# Fitting an antibody to a bacterial plasmid stabilization protein

An arginine stands on a loop of this bacterial plasmid stabilization protein, at a site that also includes strands bearing hydrophobic and acidic side chains. The binder is an antibody Fv. All structures and changes in binding described here are predictions, not measurements.

Target: MKILFSKKAEKYLASLPPRIALHILDRIQKIPEGDIKPLSGRKGEYRLRMGKYRVLFFIEKEDIYVVKIDTRGDIYKH

Starting design: VH: QVQLQQPGSELVRPGASVKLSCKASGYNFTNYVIHWVKQRPGQGLEWIGNIRPRFGSTNYNEKFKRKATLTVDTSSNTAYMELSSLTSEDSAVYFCTVLSSDYWGQGTSVTVSS VL: DVVMTQTPLSLPVSLGDQASISCRSSQSLLDEFGINRLHWYLQKPGQSPKLLIYKASNRESGVPDRFSGSGSGTDFTLKISRVEAEDLGVYFCSQSYDLPYTFGGGTKLEIK

Predicted complex (target, then binder):
């Protein structure tokens, strides 16, 4: 099993405090465990929720493709 | 060894329904999406839809969303596709497949006899 | 829907010939991971499709190295360097970029 990150997801992880980034990475490694729901739409994607964070991903050939990571409600926007 | 077992053929009447089975073995059934593909004689492949056994969630090709219903039984590791209101255009071979890992059933040949 | 256009529809060859099959998509298949979501299958009579090439250029396990895939974005090519009798059948390209997944119309590789 490999975990691949989009450029957008990598950039977001790099912007987080290291402790939080590692916690998110730990949860991603445990997929399909966790608070996971399928998303409607053309891409066949899932959402992993962990606290205020949301991880958008899909699975192909047992590999996990992380498309986007953000916060629910976008607490850091003004 | 991974297997997707499908019945070889089904003969059905126009206007009836048929429920095709796809029994999986040799892998963790709930971890992989099951896809269904139609092939009419001398024609290409058409993607019908898929189902995620863990969630029971489905995606359908718009062309088939009034024709096909996808379900799973995780206790028996079996996926099902029900085809309704059968016509001669539904006569085809129907495959179940785990596309991501290239596991294919051998296909069920459905014949709608007028 | 992503339209997949395959050429030629029929490809007569002699054994030992090089064969080349083209697949063009109506939109780019290059995703945000830098991966082309284009795959090649061979279907022999009475059999299910078998994967030859995935993600444009990767040979599936057990596929001979005389098969190669190339291309990016919208234009893709499958090449067979020396056709053998076991290579005869119908070749399909497919895309897994967007739902619904779609297939090319097929190329029948057959003896001249």
């Amino acid at each position: 099993m490999k975990i691949l990150f989009s450029k957008k997801a990598e950039k977001y992880l790099a912007s987080l405090p290291p402790r939080i980034a590692l916690h998110i990475l730990d949860r991603i490694q445990k997929i399909p465990e966790g608070d996971i729901k399928p998303l409607s739409g053309r891409k066949g994607e899932y959402r992993l929720r962990m606290g205020k964070y949301r991880v958008l991903f899909f699975i192909e050939k047992e590999d996990i493709y992380v498309v986007k990571i953000d916060t629910r409600g976008d607490i850091y926007k003004h | 060894q991974v297997q997707l077992q499908q019945p070889g053929s089904e003969l059905v009447r126009p206007g009836a329904s048929v429920k095709l089975s796809c029994k999986a073995s040799g892998y963790n059934f709930t971890n992989y999406v099951i896809h269904w593909v139609k092939q009419r004689p001398g024609q290409g492949l058409e993607w019908i839809g898929n189902i995620r056994p863990r969630f029971g969630s489905t995606n359908y090709n718009e062309k088939f969303k009034r024709k096909a219903t996808l379900t799973v039984d995780t206790s028996s590791n079996t996926a099902y596709m029900e085809l309704s209101s059968l016509t001669s255009e539904d006569s085809a071979v129907y495959f179940c497949t785990v596309l991501s890992s290239d596991y294919w059933g051998q296909g069920t040949s459905v014949t709608v006899s007028s | 829907d992503v339209v997949m256009t395959q050429t030629p529809l029929s490809l007569p060859v002699s054994l030992g010939d090089q064969a080349s099959i083209s697949c063009r998509s109506s939109q780019s298949l290059l995703d945000e991971f830098g991966i082309n979501r284009l795959h090649w299958y061979l279907q022999k009579p009475g059999q299910s499709p078998k994967l030859l090439i995935y993600k444009a250029s990767n040979r599936e396990s057990g596929v001979p190295d005389r098969f190669s895939g190339s291309g990016s974005g919208t234009d893709f090519t499958l090449k067979i360097s020396r056709v053998e009798a076991e290579d005869l059948g119908v070749y399909f390209c497919s895309q897994s970029y967007d739902l619904p997944y779609t297939f090319g119309g097929g190329t029948k590789l057959e003896i001249k």

Numbering runs sequentially along each chain. At the start, light-chain F33 lies against a largely hydrophobic target patch around F58 and V67, and heavy-chain F55 against another around Y46. Light-chain R37 and K55 form salt bridges with target E60, while light-chain D98 and L99 meet the loop arginine, R42. Each variant is made from and compared with the working design, the best so far.

## 1. What do heavy-chain Y32K and light-chain S96N and Y97R do?

Predicted binding stays about the same, and the swaps are dropped. Heavy-chain K32 replaces a hydrogen bond and packing at target E62 with a salt bridge. Light-chain N96 hydrogen-bonds to target E60, and light-chain R97 to the backbone of target K43. However, R97 brings like charges together, and light-chain D98 loses its salt bridge, so gains and losses may cancel.

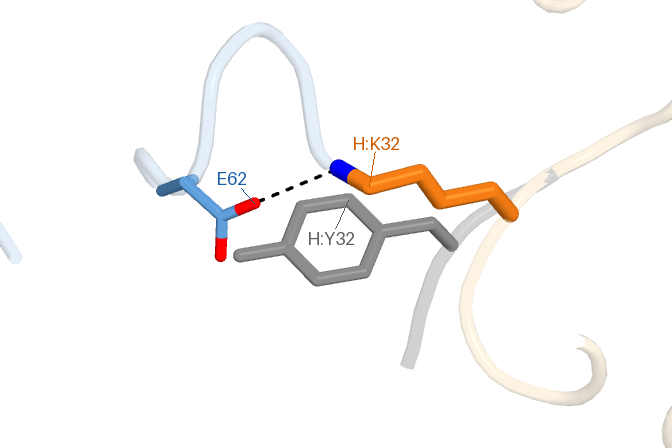
Heavy-chain Y32K beside target E62, with the old side chain gray, the new one orange and the target blue. In every panel, a dashed line is a polar contact in that particular model; some don't hold up in repeat predictions, and the text doesn't count them.

## 2. How do heavy-chain R54H and light-chain R37Y and D98N fare?

They are predicted to impair binding severely, and no reliable pose emerges. The original side chains supply a hydrogen bond to the backbone of target P32 and salt bridges to target E60 and R42. Losing these is a plausible cause, though the blame cannot be divided.

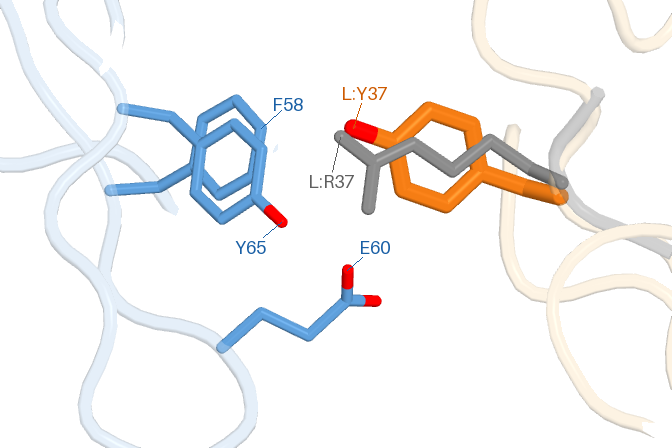
Light-chain R37Y, laid onto the earlier pose, with target F58, E60 and Y65.

## 3. What follows from heavy-chain N31L with light-chain K55W and L99N?

This variant is predicted to impair binding, and its placement is uncertain. Tryptophan cannot reproduce light-chain K55's salt bridge to target E60, and asparagine offers less hydrophobic surface to target R42 and K43. Either could matter, while heavy-chain N31 has little contact to lose.

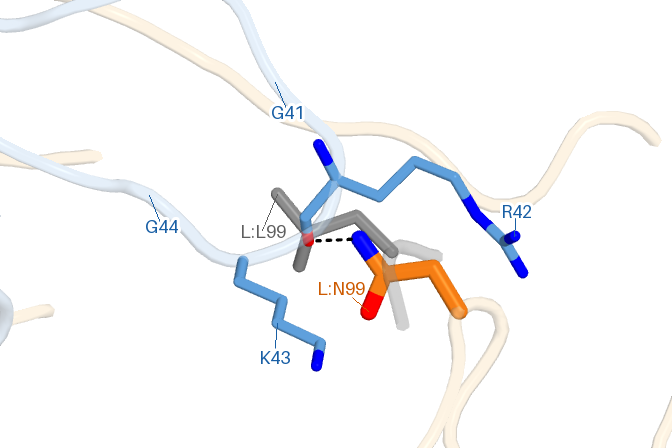
Light-chain L99N at the target loop from G41 to G44.

## 4. What happens with heavy-chain F55Y and light-chain L99S?

Modelled binding is essentially unchanged, so the working design stands. Tyrosine keeps the ring against target P38 and Y46 but loses I36. Serine still touches target R42, without the backbone hydrogen bond or the K43 contact. These losses appear tolerable in this pairing.

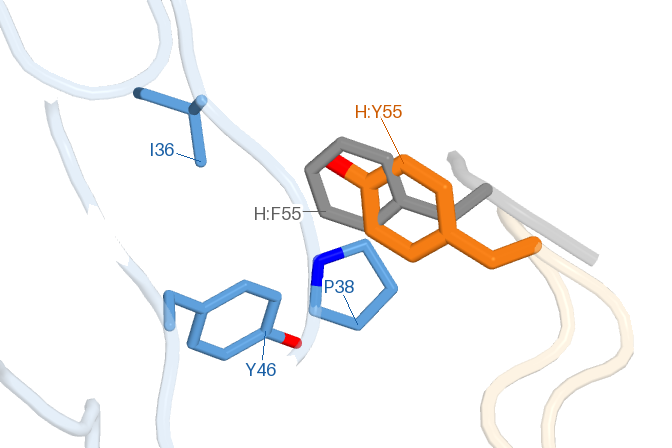
Heavy-chain F55Y with target I36, P38 and Y46.

## 5. What does heavy-chain F55A do alone?

It is predicted to impair binding sharply, leaving no dependable pose. Alanine removes the ring that covers target I36, P38 and Y46. Since tyrosine is tolerated here, this patch probably needs a large side chain to cover it.

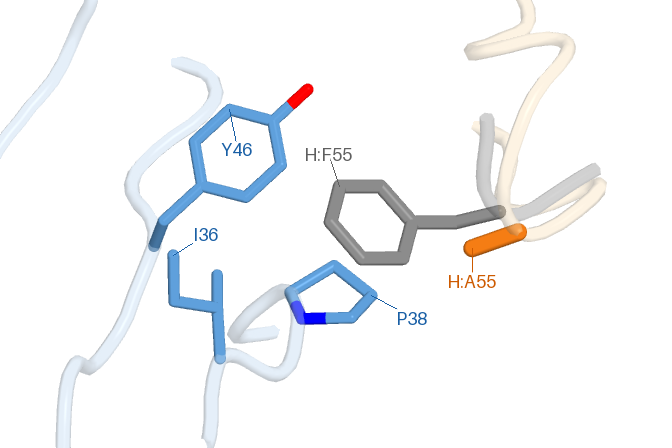
Heavy-chain F55A with target I36, P38 and Y46.

## 6. How do light-chain G34D and D98Q fare?

The pair is predicted to improve binding and enters the working design. Where glycine makes no lasting contact, light-chain D34 forms a salt bridge with target K7. Light-chain Q98 still rests against target R42 but gives up the salt bridge, which light-chain E32 takes over. The added charge pair at K7 may explain the gain, but neither swap is tested alone.

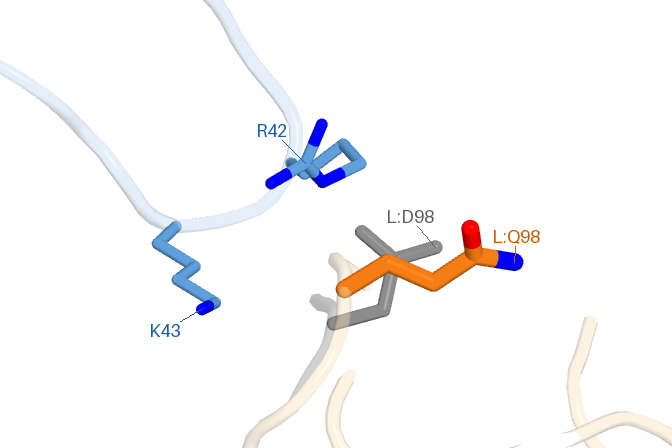
Light-chain D98Q beside target R42 and K43.

## 7. What comes of light-chain F33L and Y101V?

Together they are predicted to impair binding greatly, and the complex cannot be placed with confidence. Light-chain F33 spans target L4 to S6, F58 and Y65 to V67, whereas light-chain Y101 only grazes target K43. Loss of the F33 ring is therefore the likelier cause.

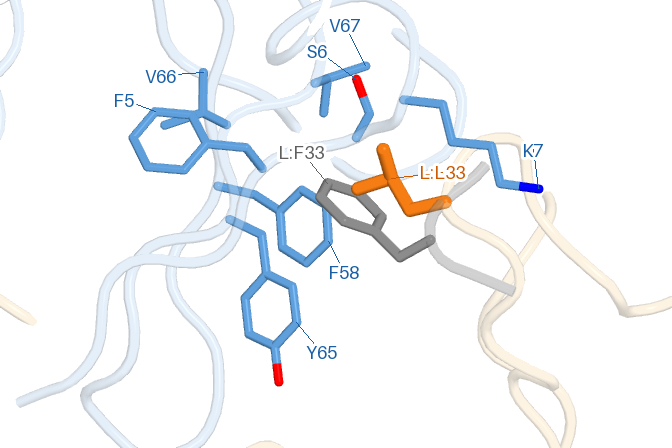
Light-chain F33L, laid onto the earlier pose, among target residues including F5, F58 and Y65.

## 8. What about light-chain R37Y with Y97A?

These swaps are predicted to impair binding severely, with no trustworthy pose. Light-chain R37 lies against target F58 and pairs with E60, while light-chain Y97 merely brushes the target's R42 loop. Tyrosine has no positive charge to offer E60, which may explain why both variants containing R37Y suffer.

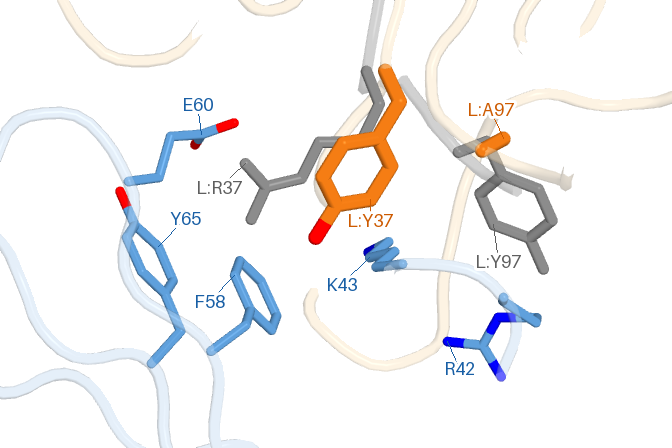
Light-chain R37Y and Y97A, laid onto the earlier pose, with target R42, K43, F58, E60 and Y65.

## 9. What do heavy-chain R52V and R54I do?

They are predicted to improve binding, and both are carried forward. Hydrogen bonds to the target backbone at G44 and P32 disappear. Heavy-chain V52 only skims target Y46, while I54 stays against target P32. The pose shifts, and heavy-chain F55 leaves target P38 for P32 and F57. Compact hydrophobic neighbors may let that ring settle better than long, charged arginines do.

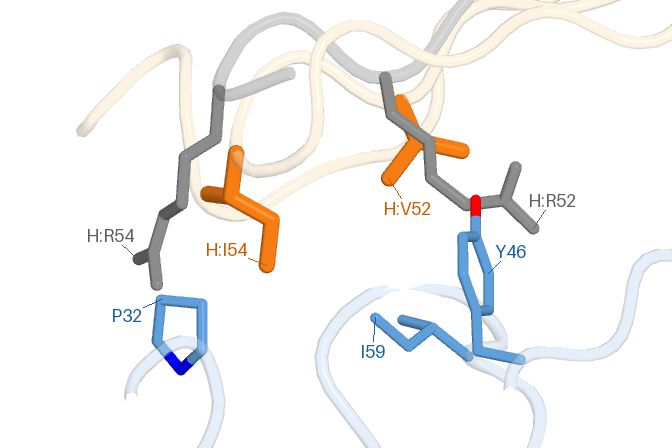
Heavy-chain R52V and R54I near target P32, Y46 and I59, with the old binder laid onto the new pose.

## 10. How does light-chain L99F fare alone?

This swap is predicted to improve binding and joins the working design. Phenylalanine keeps the backbone hydrogen bond to target R42 and extends the packing to K43 and G44. A broad ring probably suits the exposed backbone and long side-chain stems of this loop.

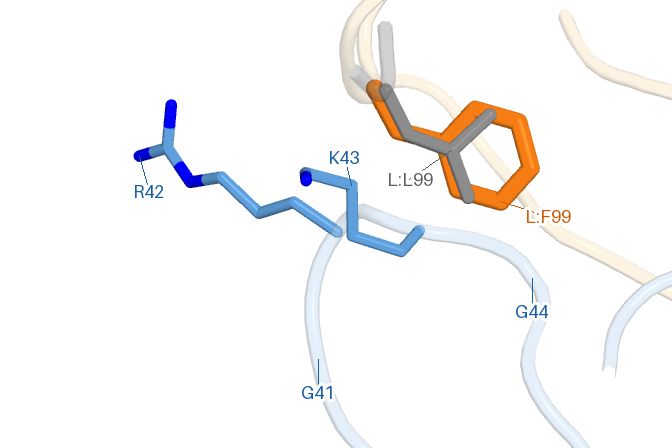
Light-chain L99F with target G41, R42, K43 and G44.

## 11. What happens with heavy-chain Y32Q and light-chain I35L and Q98E?

The combination is predicted to improve binding and becomes the working design. Light-chain E98 keeps glutamine's packing against target R42 and K43 and adds a salt bridge to R42. Heavy-chain Q32 largely lets go of target E62, which gains a hydrogen bond from heavy-chain N31. Light-chain L35, like isoleucine, hardly reaches target Y65. The new polar contacts are plausible contributors, but no swap is isolated.

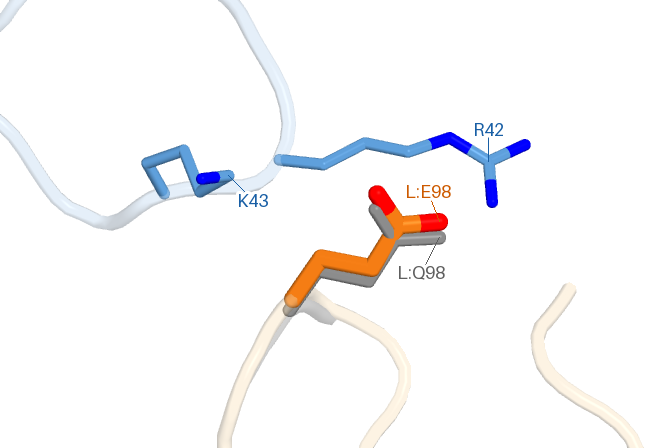
Light-chain Q98E beside target R42 and K43.

## 12. What follows from light-chain R37M and F99N?

The pair is predicted to impair binding heavily, and the pose is unresolved. Methionine has no charge for target E60, and asparagine has no ring to spread over the target's R42 loop. Either loss, or both, could be responsible.

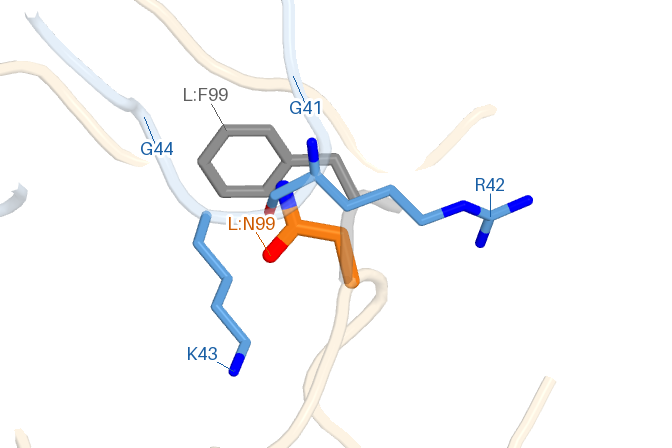
Light-chain F99N at the target loop from G41 to G44.

## 13. How do heavy-chain Q32Y and S100G fare with light-chain F99L?

They are predicted to impair binding greatly. Light-chain L99 holds target R42 but loses K43 and G44, and heavy-chain G100 gives up target K61. Heavy-chain Y32 hydrogen-bonds to target E62 in place of heavy-chain N31. Undoing L99F probably contributes, but other contacts are gained, and the balance does not readily explain so large a drop.

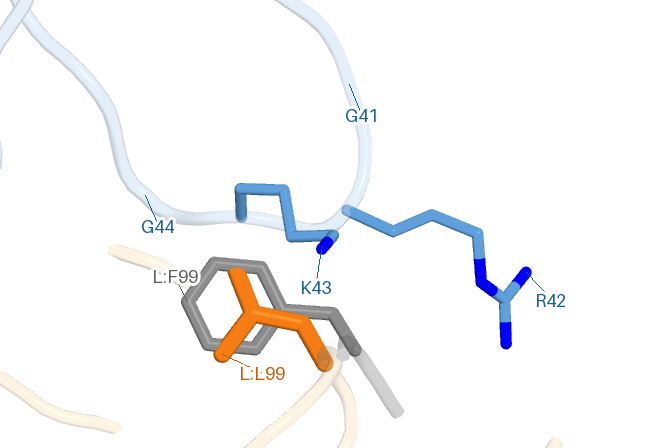
Light-chain F99L with target G41, R42, K43 and G44.

## 14. What does light-chain L35V do?

It leaves predicted binding about level and is not kept. A faint contact with target Y65 disappears, and light-chain F33 loses touch with target L4. This position seems to carry little of the interface.

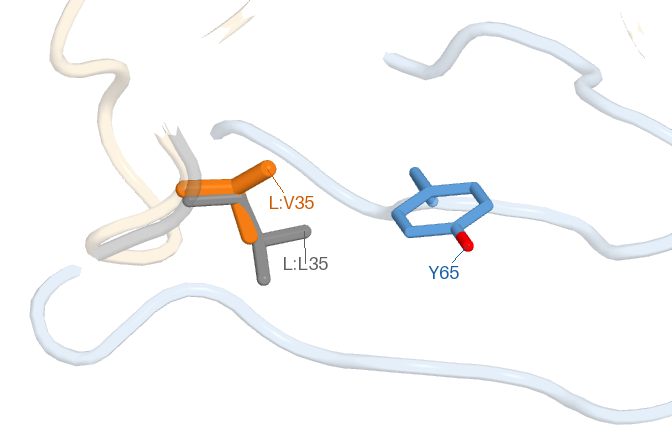
Light-chain L35V near target Y65.

## 15. What comes of heavy-chain N31K, V52W and F55V?

This set is predicted to impair binding. Heavy-chain V55 only brushes target I36, while W52 takes over the old ring's contacts with target P32, Y46, F57 and I59. Heavy-chain K31 lacks asparagine's hydrogen bond to target E62. Tryptophan may partly stand in for the missing phenylalanine, which would fit a milder loss than with F55A.

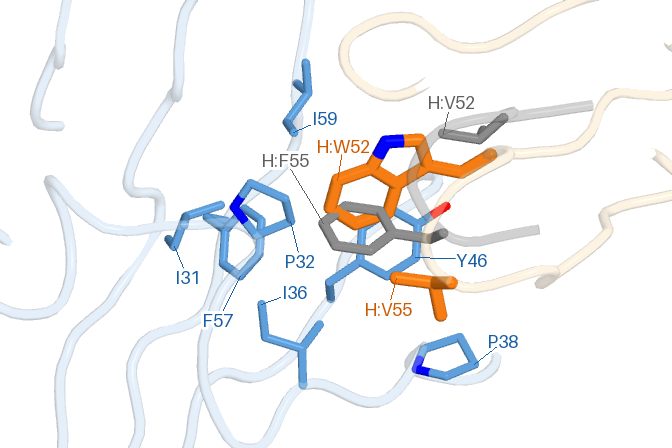
Heavy-chain F55V and V52W among target residues including P32, I36, Y46, F57 and I59.

## 16. What happens with light-chain Y97D alone?

It is predicted to impair binding. Aspartate replaces tyrosine's packing against target K43 with a salt bridge and a backbone hydrogen bond. Meanwhile light-chain F99 loses target K43, and heavy-chain N31 loses its hydrogen bond to target E62. The new charge pair may not repay the lost packing and the cost of shedding water.

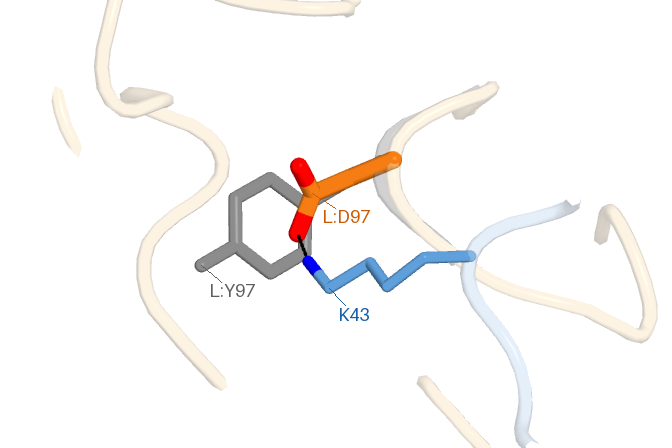
Light-chain Y97D beside target K43.

## 17. How does light-chain F33Y fare?

The added hydroxyl is predicted to impair binding sharply. Tyrosine hydrogen-bonds to the backbone of target V66 but loses packing against L4, V66 and V67. The bond between heavy-chain N31 and target E62 also goes. The patch seems to fit phenylalanine too closely to accept an extra polar group.

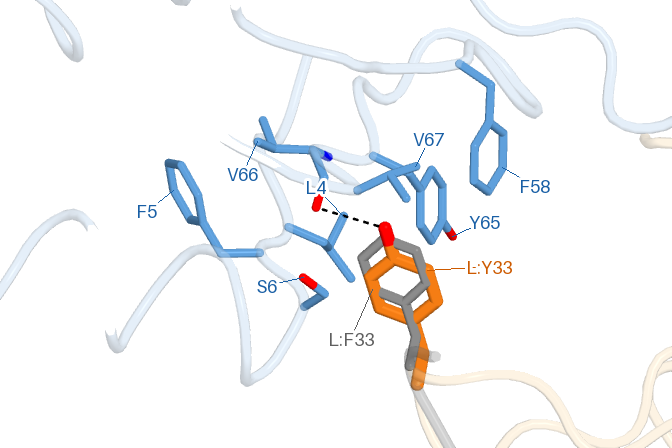
Light-chain F33Y with target L4 to S6, F58 and Y65 to V67.

## 18. What do light-chain Y97D and P100I do together?

They are predicted to impair binding severely, and no convincing pose is found. Y97D is already unfavorable alone. Light-chain P100 scarcely meets target R42, so contacts do not explain the further loss, though proline may help shape the antibody loop.

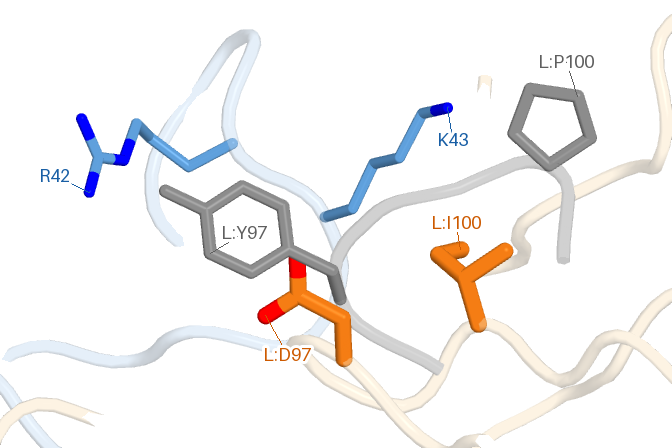
Light-chain Y97D and P100I with target R42 and K43.

## What this target wants from a binder

The best design overall is variant 11, predicted to bind far better than the start, with a confidently modelled interface. It carries heavy-chain Y32Q, R52V and R54I, and light-chain G34D, I35L, D98E and L99F.

Final design: VH: QVQLQQPGSELVRPGASVKLSCKASGYNFTNQVIHWVKQRPGQGLEWIGNIVPIFGSTNYNEKFKRKATLTVDTSSNTAYMELSSLTSEDSAVYFCTVLSSDYWGQGTSVTVSS VL: DVVMTQTPLSLPVSLGDQASISCRSSQSLLDEFDLNRLHWYLQKPGQSPKLLIYKASNRESGVPDRFSGSGSGTDFTLKISRVEAEDLGVYFCSQSYEFPYTFGGGTKLEIK

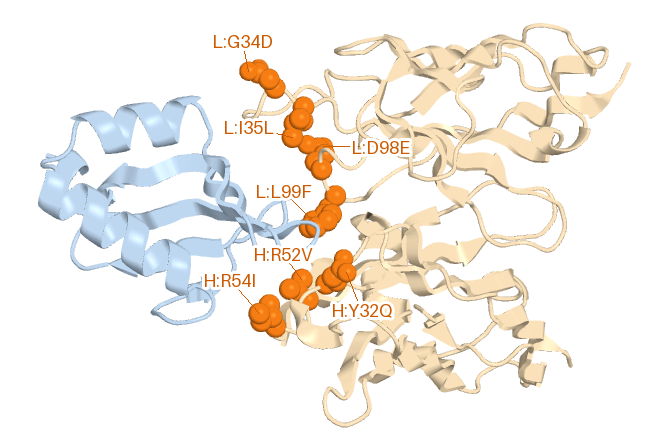
The final complex, with the target pale blue, the binder pale orange and side chains that differ from the start as orange spheres.

The predictions favor aromatic anchors: phenylalanine at light-chain 33 for the target patch around F58 and V67, a ring at heavy-chain 55 for the patch around Y46, and phenylalanine at light-chain 99 for the R42 loop. Single swaps support each. As a pair, compact hydrophobic residues at heavy-chain 52 and 54 are preferred to arginines.

Around these anchors, the predictions favor complementary charges: light-chain D34 for target K7, light-chain E98 for target R42, and light-chain R37 and K55 for target E60. That evidence comes from combined swaps and is less certain.

They disfavor shrinking the anchors, adding a hydroxyl at light-chain 33, removing the positive charges facing target E60, and trading light-chain Y97 for aspartate. On this target, a new hydrogen bond or salt bridge that costs existing packing can leave predicted binding weaker.